A single tyrosine stands out on the largely helical face of Pantoea flagellar protein FliT explored here, among small hydrophobic side chains and a scattering of charged and polar ones. The binder was a nanobody of 118 residues. All structures and changes in binding were computed by a structure prediction model, and none was measured.

The target, possibly one domain of the full protein: MHSQQVSINVYALAIRKLAAAHQTGEDLSDVKHQVDAVIQAMKEEMAVDKMVQIEMWGELLTILDSCSRNTAHPSWITVINHARYRVKSRKNTAVQYYRQISA

The starting nanobody: QVQLQESGGGLVQAGGSLRLSCAGSGRISNTVRMAWFRQAPGKEREFVSSIFPTINLTVYRDSVKGRFTIARDNAANAVYLQMNSLKPEDTAVYYCAAFISSSSRLYWGQGTQVTVSS

Backbone model:
């Protein structure tokens, strides 16, 4: 049973819109910060249940993996891969936290 | 350096309306995300609504969807939360928050009290 507050697809859409808006030659640091803001918003908007958080991070990562495989635009791939890296880091942190409280 | 100040809170009867404002000072021109959160006594702070201005995306928690509207006024360096059909369960201190792209930190206002009487 996933969080009922906000759909994961909203965050995936936000990341895709940021990737599509990024133009070749633009400074990547700005779009990376905007991706980080989307990922932070998802963290803040999640339910407090930590097992649900792990599932939600995993679900977003699956969507982003598919986006990365299915896009032909190199500039979009760079932005999507940054998002994948950040989501993976969030998932790993959540898993480590649950391992700590389960021991 | 960013400073946020909320206003527009108060006492209102159930079914009524309020409009909250959040004015920013400092360098908020690079704002990536503006958001409203709320905290009732004895409860954890919870998300209410957010706006991502560069991609024109608004997000609402399900319990306020259709009743609350978030909007940004770029010229006034402000974000607003229009709250309609207010219920006693909306009673809380409402906080404005901003994520600025030139900084990796989240900036918080001091809060404004909203009280909805039955």
């Amino acid at each position: 049973m996933h969080s009922q507050q906000v759909s994961i697809n909203v965050y995936a859409l936000a990341i895709r819109k940021l990737a599509a808006a990024h133009q070749t030659g633009e400074d990547l640091s700005d779009v990376k910060h905007q991706v980080d803001a989307v990922i932070q918003a998802m963290k803040e908007e999640m339910a407090v249940d930590k097992m649900v958080q792990i599932e939600m991070w995993g679900e977003l990562l699956t969507i982003l993996d598919s986006c990365s495989r299915n896009t032909a635009h190199p500039s979009w791939i760079t932005v999507i891969n940054h998002a994948r890296y950040r989501v993976k880091s969030r998932k790993n942190t959540a898993v480590q936290y649950y391992r700590q409280i389960s021991a | 350096q960013v400073q946020l100040q909320e206003s527009g809170g108060g006492l209102v009867q159930a079914g009524g309306s309020l409009r909250l404002s959040c004015a920013g000072s400092g360098r908020i021109s690079n704002t990536v995300r503006m958001a409203w959160f709320r905290q009732a006594p004895g409860k954890e702070r919870e998300f209410v609504s957010s706006i991502f201005p560069t991609i024109n995306l608004t997000v609402y928690r399900d319990s306020v969807k259709g009743r609350f509207t978030i909007a940004r006024d770029n010229a006034a360096n402000a974000v607003y939360l229009q709250m309609n059909s207010l219920k006693p369960e909306d009673t809380a201190v409402y906080y404005c928050a901003a994520f600025i792209s030139s900084s990796s930190r989240l900036y918080w206002g001091q809060g404004t009290q909203v009280t909805v009487s039955s």

Residues are numbered sequentially along each chain, without an antibody numbering scheme. Each variant was built on the baseline, the best design up to that point, and compared with it. The starting nanobody could not be placed on FliT with confidence, so its contacts were unknown.

## Variant 1: Val32Ala and Phe99Leu

These edits shrank two hydrophobic side chains of the binder, in CDR1 and CDR3, neither with an established partner. Scored against the target, the pair gave a predicted loss in affinity. The variant had no reliable placement either, so contacts could not explain the loss, and neither edit could be singled out. Both were dropped.

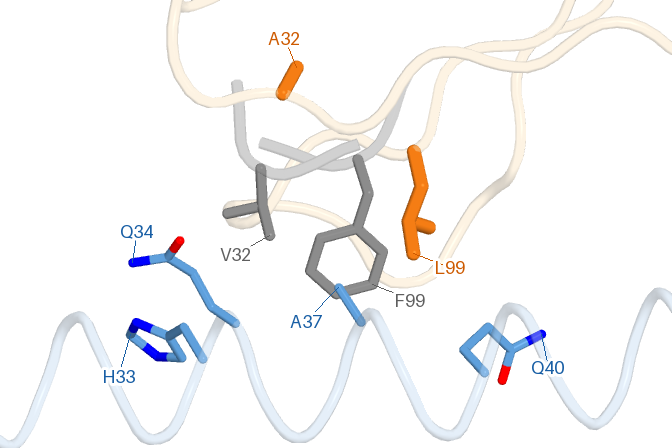
Val32Ala and Phe99Leu near target His33, Gln34, Ala37 and Gln40, with old side chains in gray, new ones in orange and target residues in blue. Each close-up shows one of several predicted models, with close polar atoms joined by dashes; the text follows the consensus of the predictions, so the two can differ.

## Variant 2: Phe52Ser

Phe52Ser traded a CDR2 aromatic ring, whose contacts were unknown, for a small hydroxyl group. It was worth a look because it impaired predicted binding. The docking remained uncertain, and the loss of hydrophobic surface was only a possible cause. Phe52 stayed.

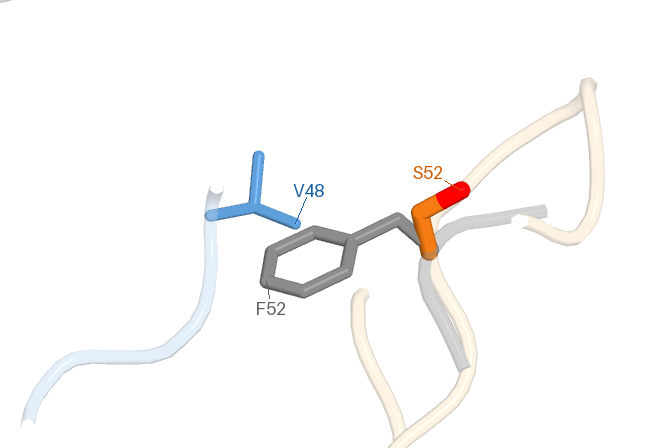
Phe52Ser near target Val48, with the old binder laid onto the new pose.

## Variant 3: Arg33Gly and Val59Ile

Arg33Gly removed a charged CDR1 side chain, and Val59Ile added a carbon in CDR2. Neither original residue had known contacts. Introducing both brought no real shift in predicted binding. The model did place this variant, with Ile59 against the target's Val10 and Tyr11 and Gly33 making no lasting contact. The edits may have offset each other, and neither was kept.

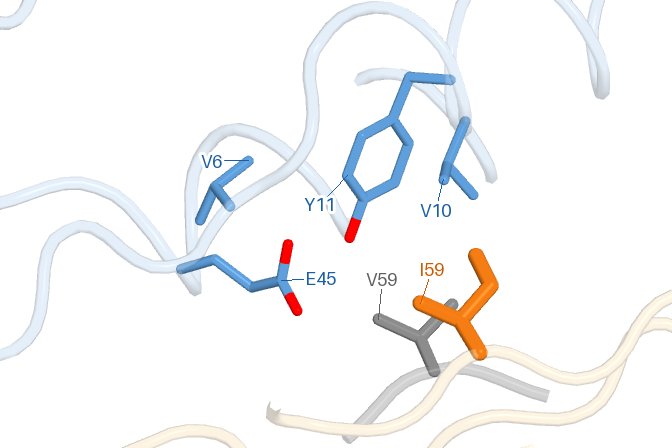
Val59Ile beside target Val6, Val10, Tyr11 and Glu45.

## Variant 4: Phe52Met and Val59Gln

Two CDR2 residues, still without defined partners, became a flexible methionine and a polar glutamine. Scored against the target, the variant showed a loss in computed affinity. No trustworthy pose emerged to reveal which edit mattered, and both were discarded.

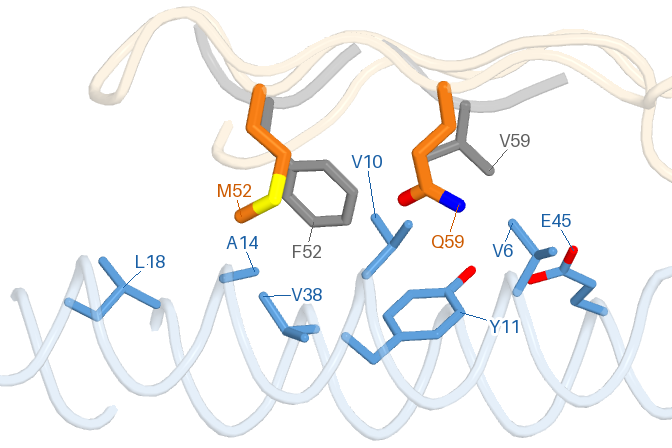
Phe52Met and Val59Gln with target Val6, Val10, Tyr11, Ala14, Leu18, Val38 and Glu45.

## Variant 5: Arg33Ala

Arg33Ala cut the CDR1 arginine, whose role was still unknown, back to a methyl group. The edit was informative because, on its own, it impaired predicted binding. That hinted at some use for the long, positive side chain, although the complex was too uncertain to say what. Arg33 remained.

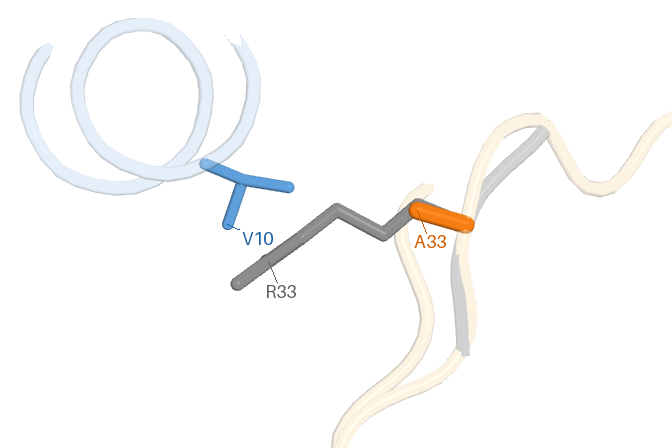
Arg33Ala near target Val10, with the old binder laid onto the new pose.

## Variant 6: Ser50Arg

Ser50Arg put a bulky cation in place of a small CDR2 residue with no identified contact. Introducing it brought a decline in modelled binding. The nanobody again found no settled position, leaving the result unexplained, and the edit was dropped.

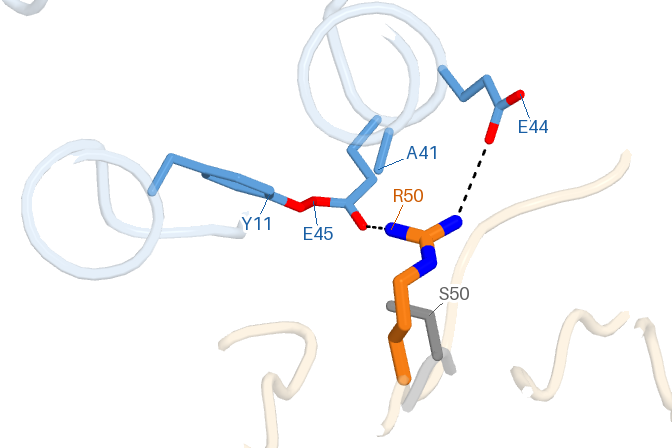
Ser50Arg with target Tyr11, Ala41, Glu44 and Glu45.

## Variant 7: Leu106Arg

Leu106Arg replaced a CDR3 leucine of unknown contacts with a positive charge. Scored against the target, it gave a predicted gain in affinity. The nanobody now docked convincingly, and Arg106 formed a salt bridge with the target's Glu44. Arginine can reach a carboxylate and pair with it through both charge and hydrogen bonds, which probably helped fix the orientation. This variant became the baseline.

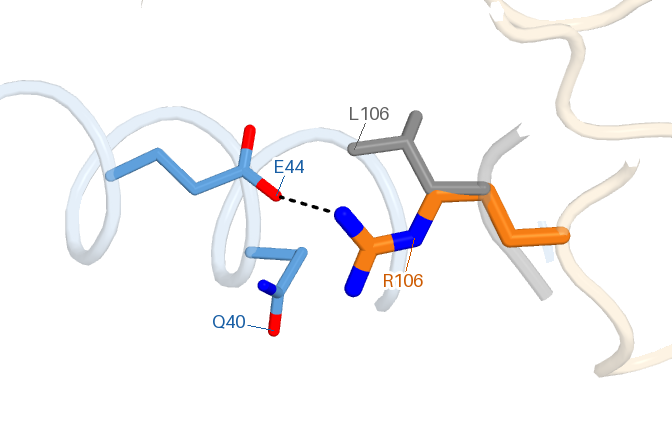
Leu106Arg beside target Gln40 and Glu44.

## Variant 8: Ser104Leu

Ser104Leu enlarged a CDR3 residue that had no consistent contact with FliT. It deserved attention because it improved predicted binding. Leu104 rested against the target's His33, and elsewhere the binder's Ser50 gained a hydrogen bond to target Glu45. The leucine plausibly reached a surface that serine could not, seating the whole binder better. It joined Arg106 in the baseline.

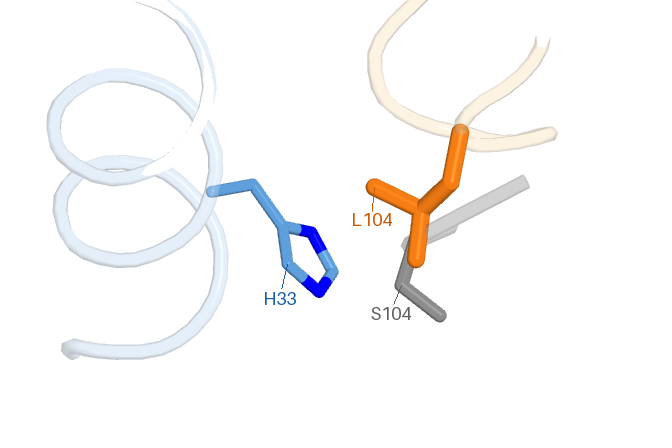
Ser104Leu beside target His33.

## Variant 9: Arg106Glu

Arg106Glu reversed the charge of the binder residue that paired with target Glu44. Introducing it caused a steep decline in predicted binding. The model could no longer position the nanobody reliably. An attraction had presumably become a repulsion, and since leucine had also done less well than arginine, positive charge seemed to be what this position needed. Arg106 stayed.

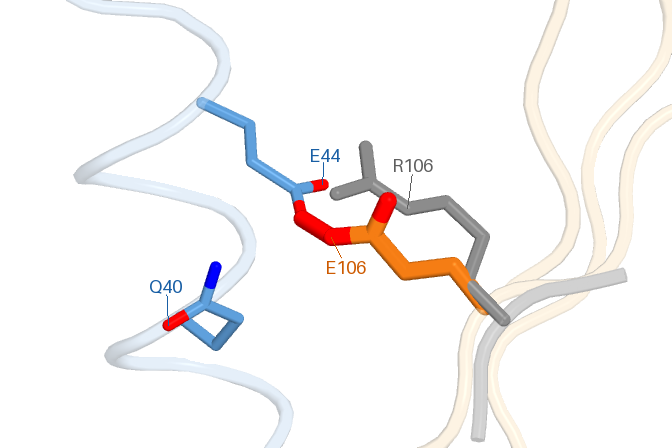
Arg106Glu beside target Gln40 and Glu44.

## Variant 10: Arg33Asn and Ser101Pro

In the baseline, the binder's Arg33 lay against target Ala41 and Glu45 and formed salt bridges with Glu44 and Glu45, while Ser101 in CDR3 only grazed target Asp30 and His33. With Arg33Asn and Ser101Pro, the variant showed a large loss in computed affinity and had no dependable pose. Asparagine lacks arginine's reach and charge, but proline may also have distorted the loop, so the cause could not be isolated. Neither edit was kept.

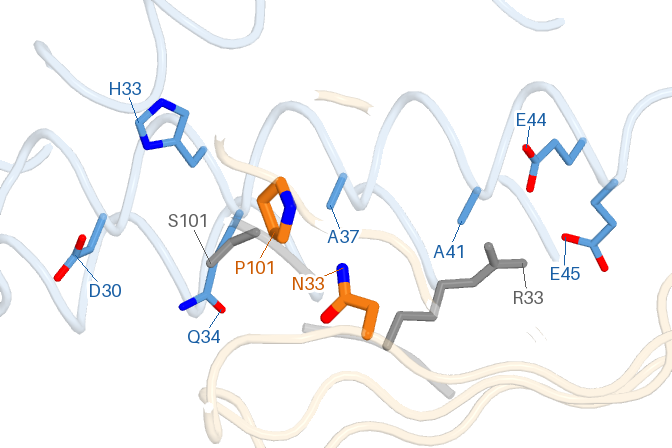
Arg33Asn and Ser101Pro with target Asp30, His33, Gln34, Ala37, Ala41, Glu44 and Glu45.

## Variant 11: Ile55Tyr

Ile55Tyr changed a CDR2 residue that nestled against the target's Ala14, Lys17 and Leu18 and made a backbone hydrogen bond to Lys17. The edit was worth a look because it impaired predicted binding. The docking became uncertain. A broad, rigid ring probably fitted this patch less well than a compact aliphatic side chain, and the edit was dropped.

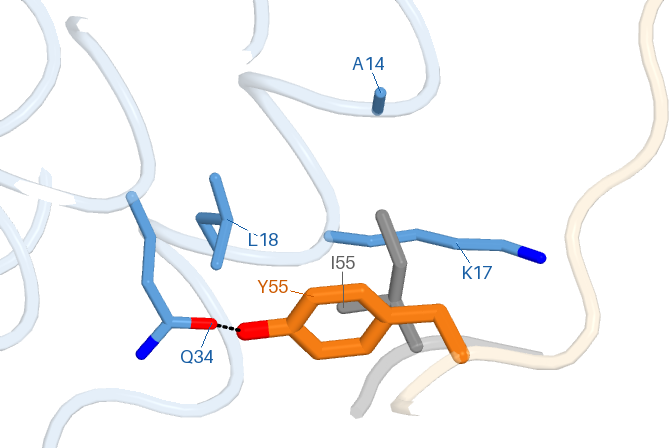
Ile55Tyr with target Ala14, Lys17, Leu18 and Gln34.

## Variant 12: Ser50Arg on the updated baseline

Ser50Arg was tried again, now that the binder's Ser50 made a hydrogen bond to target Glu45. Introducing it brought a sharp decline in modelled binding, and no credible pose remained. Arginine might seem a natural partner for glutamate, but it fared worse on both backgrounds, suggesting too little room for it here. Complementary charge helps only where the side chain fits. Ser50 stayed.

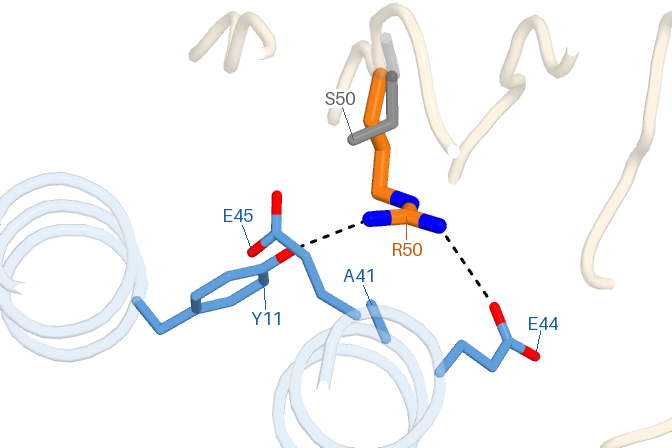
Ser50Arg with target Tyr11, Ala41, Glu44 and Glu45.

## Variant 13: Arg33Gly

Arg33Gly, this time alone, removed the binder side chain that bridged to target Glu44 and Glu45. Scored against the target, it gave a large predicted loss in affinity and an unresolved docking. Losing the salt bridges was the likely cause. The same edit had been tolerated alongside Val59Ile, but that comparison was with a design that had no established interface to lose. The baseline was unchanged.

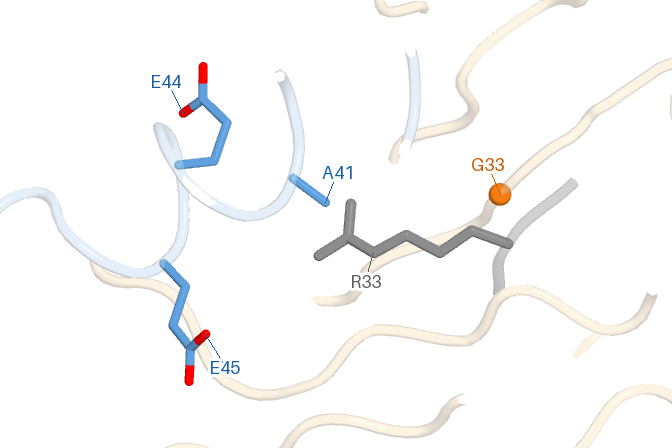
Arg33Gly beside target Ala41, Glu44 and Glu45.

## Variant 14: Arg33Gln

Arg33Gln offered the same target glutamates a fairly long, neutral side chain in place of their charged partner. It was instructive because it impaired predicted binding, though less severely than glycine. The placement was again unreliable. Glutamine's length and hydrogen bonding may have made up for part of the loss, but apparently could not replace the charge. Arg33 was retained.

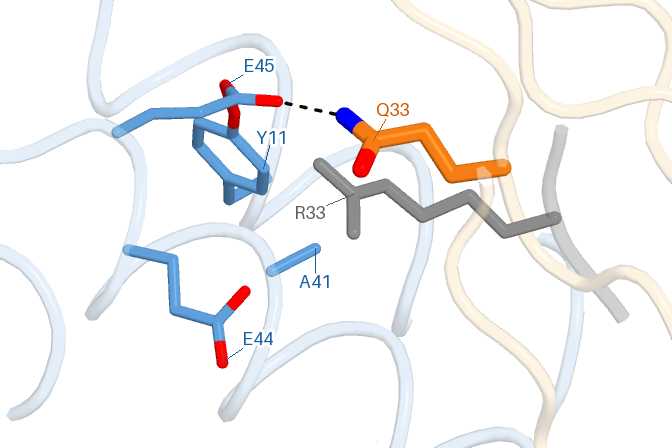
Arg33Gln with target Tyr11, Ala41, Glu44 and Glu45.

## Variant 15: Val32Leu and Arg33Tyr

Val32Leu enlarged a CDR1 residue that touched target Gln34 and Ala37, and Arg33Tyr put an aromatic ring in place of the neighboring salt-bridging arginine. Introducing both led to a steep decline in predicted binding, with no firm pose. The missing charge could account for this, as in the single edits of Arg33, so little could be concluded about Leu32. Both were discarded.

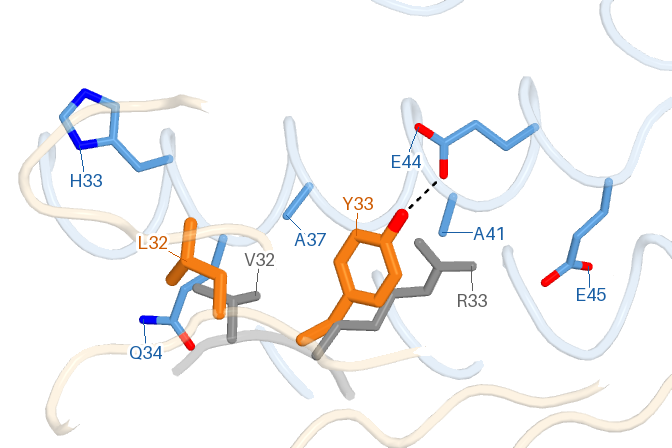
Val32Leu and Arg33Tyr with target His33, Gln34, Ala37, Ala41, Glu44 and Glu45.

## Variant 16: Val59Leu

Val59Leu lengthened a CDR2 side chain that sat against the target's Val6 and Val10. Scored against the target, it showed a large loss in computed affinity, and the model lost confidence in the docking. Leucine branches farther from the backbone than valine or isoleucine, and isoleucine had packed here earlier, so shape may have mattered more than size. Val59 stayed.

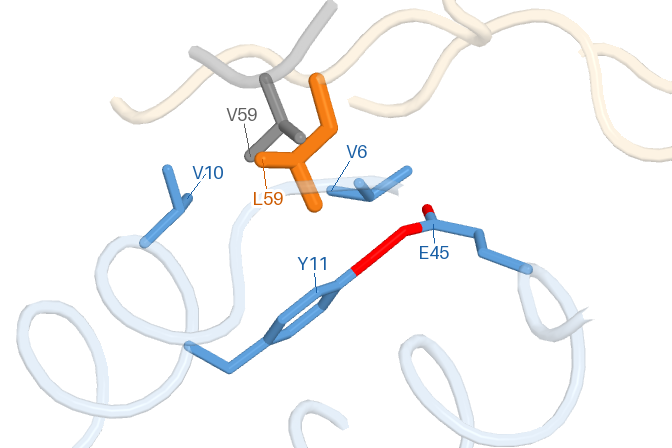
Val59Leu beside target Val6, Val10, Tyr11 and Glu45.

## Variant 17: Ile55Asp and Val59Ile

Ile55Asp placed a charge where the binder touched target Ala14, Lys17 and Leu18, and Val59Ile enlarged the residue facing target Val6 and Val10. The pair was worth a look because it severely impaired predicted binding. No reliable pose survived. Burying a carboxylate against nonpolar groups is costly even with a lysine nearby, which made Asp55 a plausible cause, though Ile59 may have contributed. Both edits were dropped.

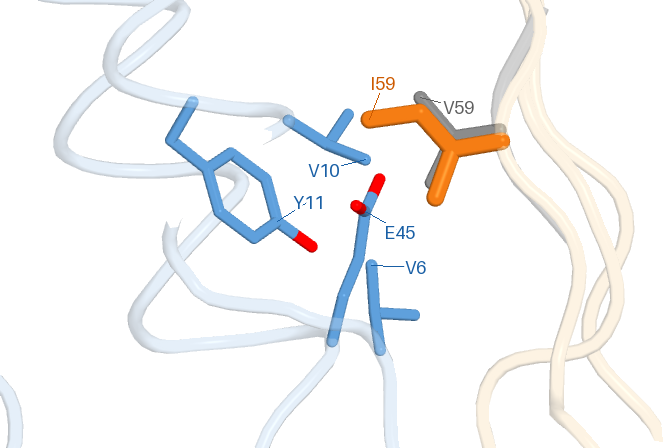
Val59Ile with target Val6, Val10, Tyr11 and Glu45, the variant being laid onto the earlier design's pose.

## Variant 18: Phe52Ile

Phe52Ile removed the CDR2 ring that lay against the target's Val38 and Ala41. Introducing it brought a sharp decline in modelled binding and left the nanobody without a clear position. Isoleucine is hydrophobic, but probably could not fill the space of a flat ring, an inference consistent with the earlier serine and methionine variants. Phe52 remained.

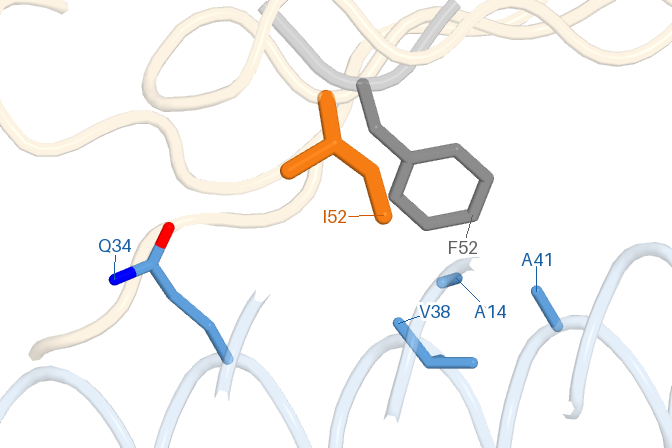
Phe52Ile with target Ala14, Gln34, Val38 and Ala41.

## Variant 19: Ile55Leu and Phe99Leu

Ile55Leu reshaped the CDR2 residue touching target Ala14, Lys17 and Leu18, while Phe99Leu shrank a CDR3 residue that leaned on target Glu44. Scored against the target, the pair gave a large predicted gain in affinity.

Leu55 kept the same partners and the backbone hydrogen bond to Lys17, while Leu99 settled against target Ala37, Gln40 and Ala41. The binder's Phe52 and Val59 both gained contact with target Tyr11, and its Leu57 with target Leu13, although its Thr54 lost a hydrogen bond to target Gln34. The leucines may have let the nanobody sit more snugly, but neither could be credited alone. Phe99Leu had also been part of a losing pair on the starting design, so its value may have depended on context. Both edits were carried forward.

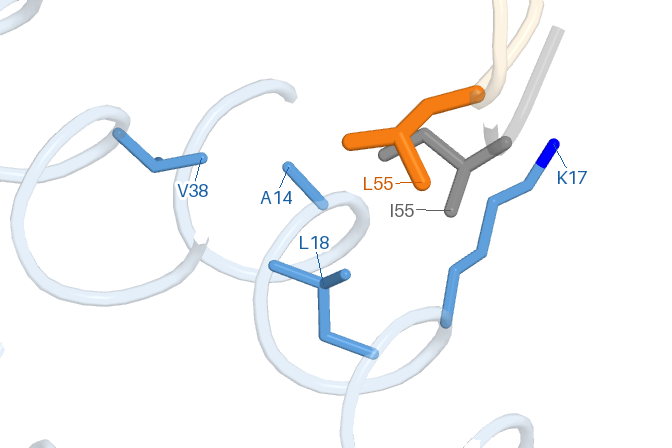
Ile55Leu with target Ala14, Lys17, Leu18 and Val38.

## What FliT asked of a binder

The best design combined Ile55Leu, Phe99Leu, Ser104Leu and Leu106Arg. It had a confidently modelled interface and was predicted to bind far better than the start.

Its sequence: QVQLQESGGGLVQAGGSLRLSCAGSGRISNTVRMAWFRQAPGKEREFVSSIFPTLNLTVYRDSVKGRFTIARDNAANAVYLQMNSLKPEDTAVYYCAALISSSLRRYWGQGTQVTVSS

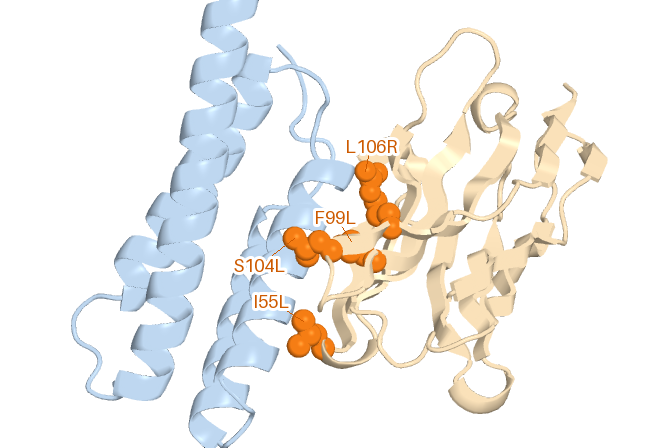
The whole final complex, with the target in pale blue, the binder in pale orange and side chains that differ from the start as orange spheres.

The predictions favored positive charge facing the target's Glu44 and Glu45. The binder's Arg33 paired with both and Arg106 with Glu44, while a small Ser50 hydrogen-bonded to Glu45.

Beside that acidic patch, they favored closely fitted hydrophobic side chains. In CDR2, aromatic Phe52 covered target Tyr11, Val38 and Ala41; Leu55 met Ala14, Lys17 and Leu18; and compact Val59 met Val6, Val10 and Tyr11. The binder's Leu57, never varied, lay along the same helix. On the target helix running from His33 to Glu45, the binder's Val32, Leu99 and Leu104 gathered around Ala37, with Leu104 now touching Asp36 in place of His33. The binder's framework residues Phe47, Arg61 and Asp62 also reached the target's N-terminal loop, but their importance went untested.

On the binder, the predictions argued against removing the charge at 33, reversing it at 106, putting arginine at 50, giving up the ring at 52, or placing tyrosine, and possibly aspartate, at 55. Even leucine for valine at 59 was strongly disfavored, so hydrophobic side chains appeared to need the right shape for each position.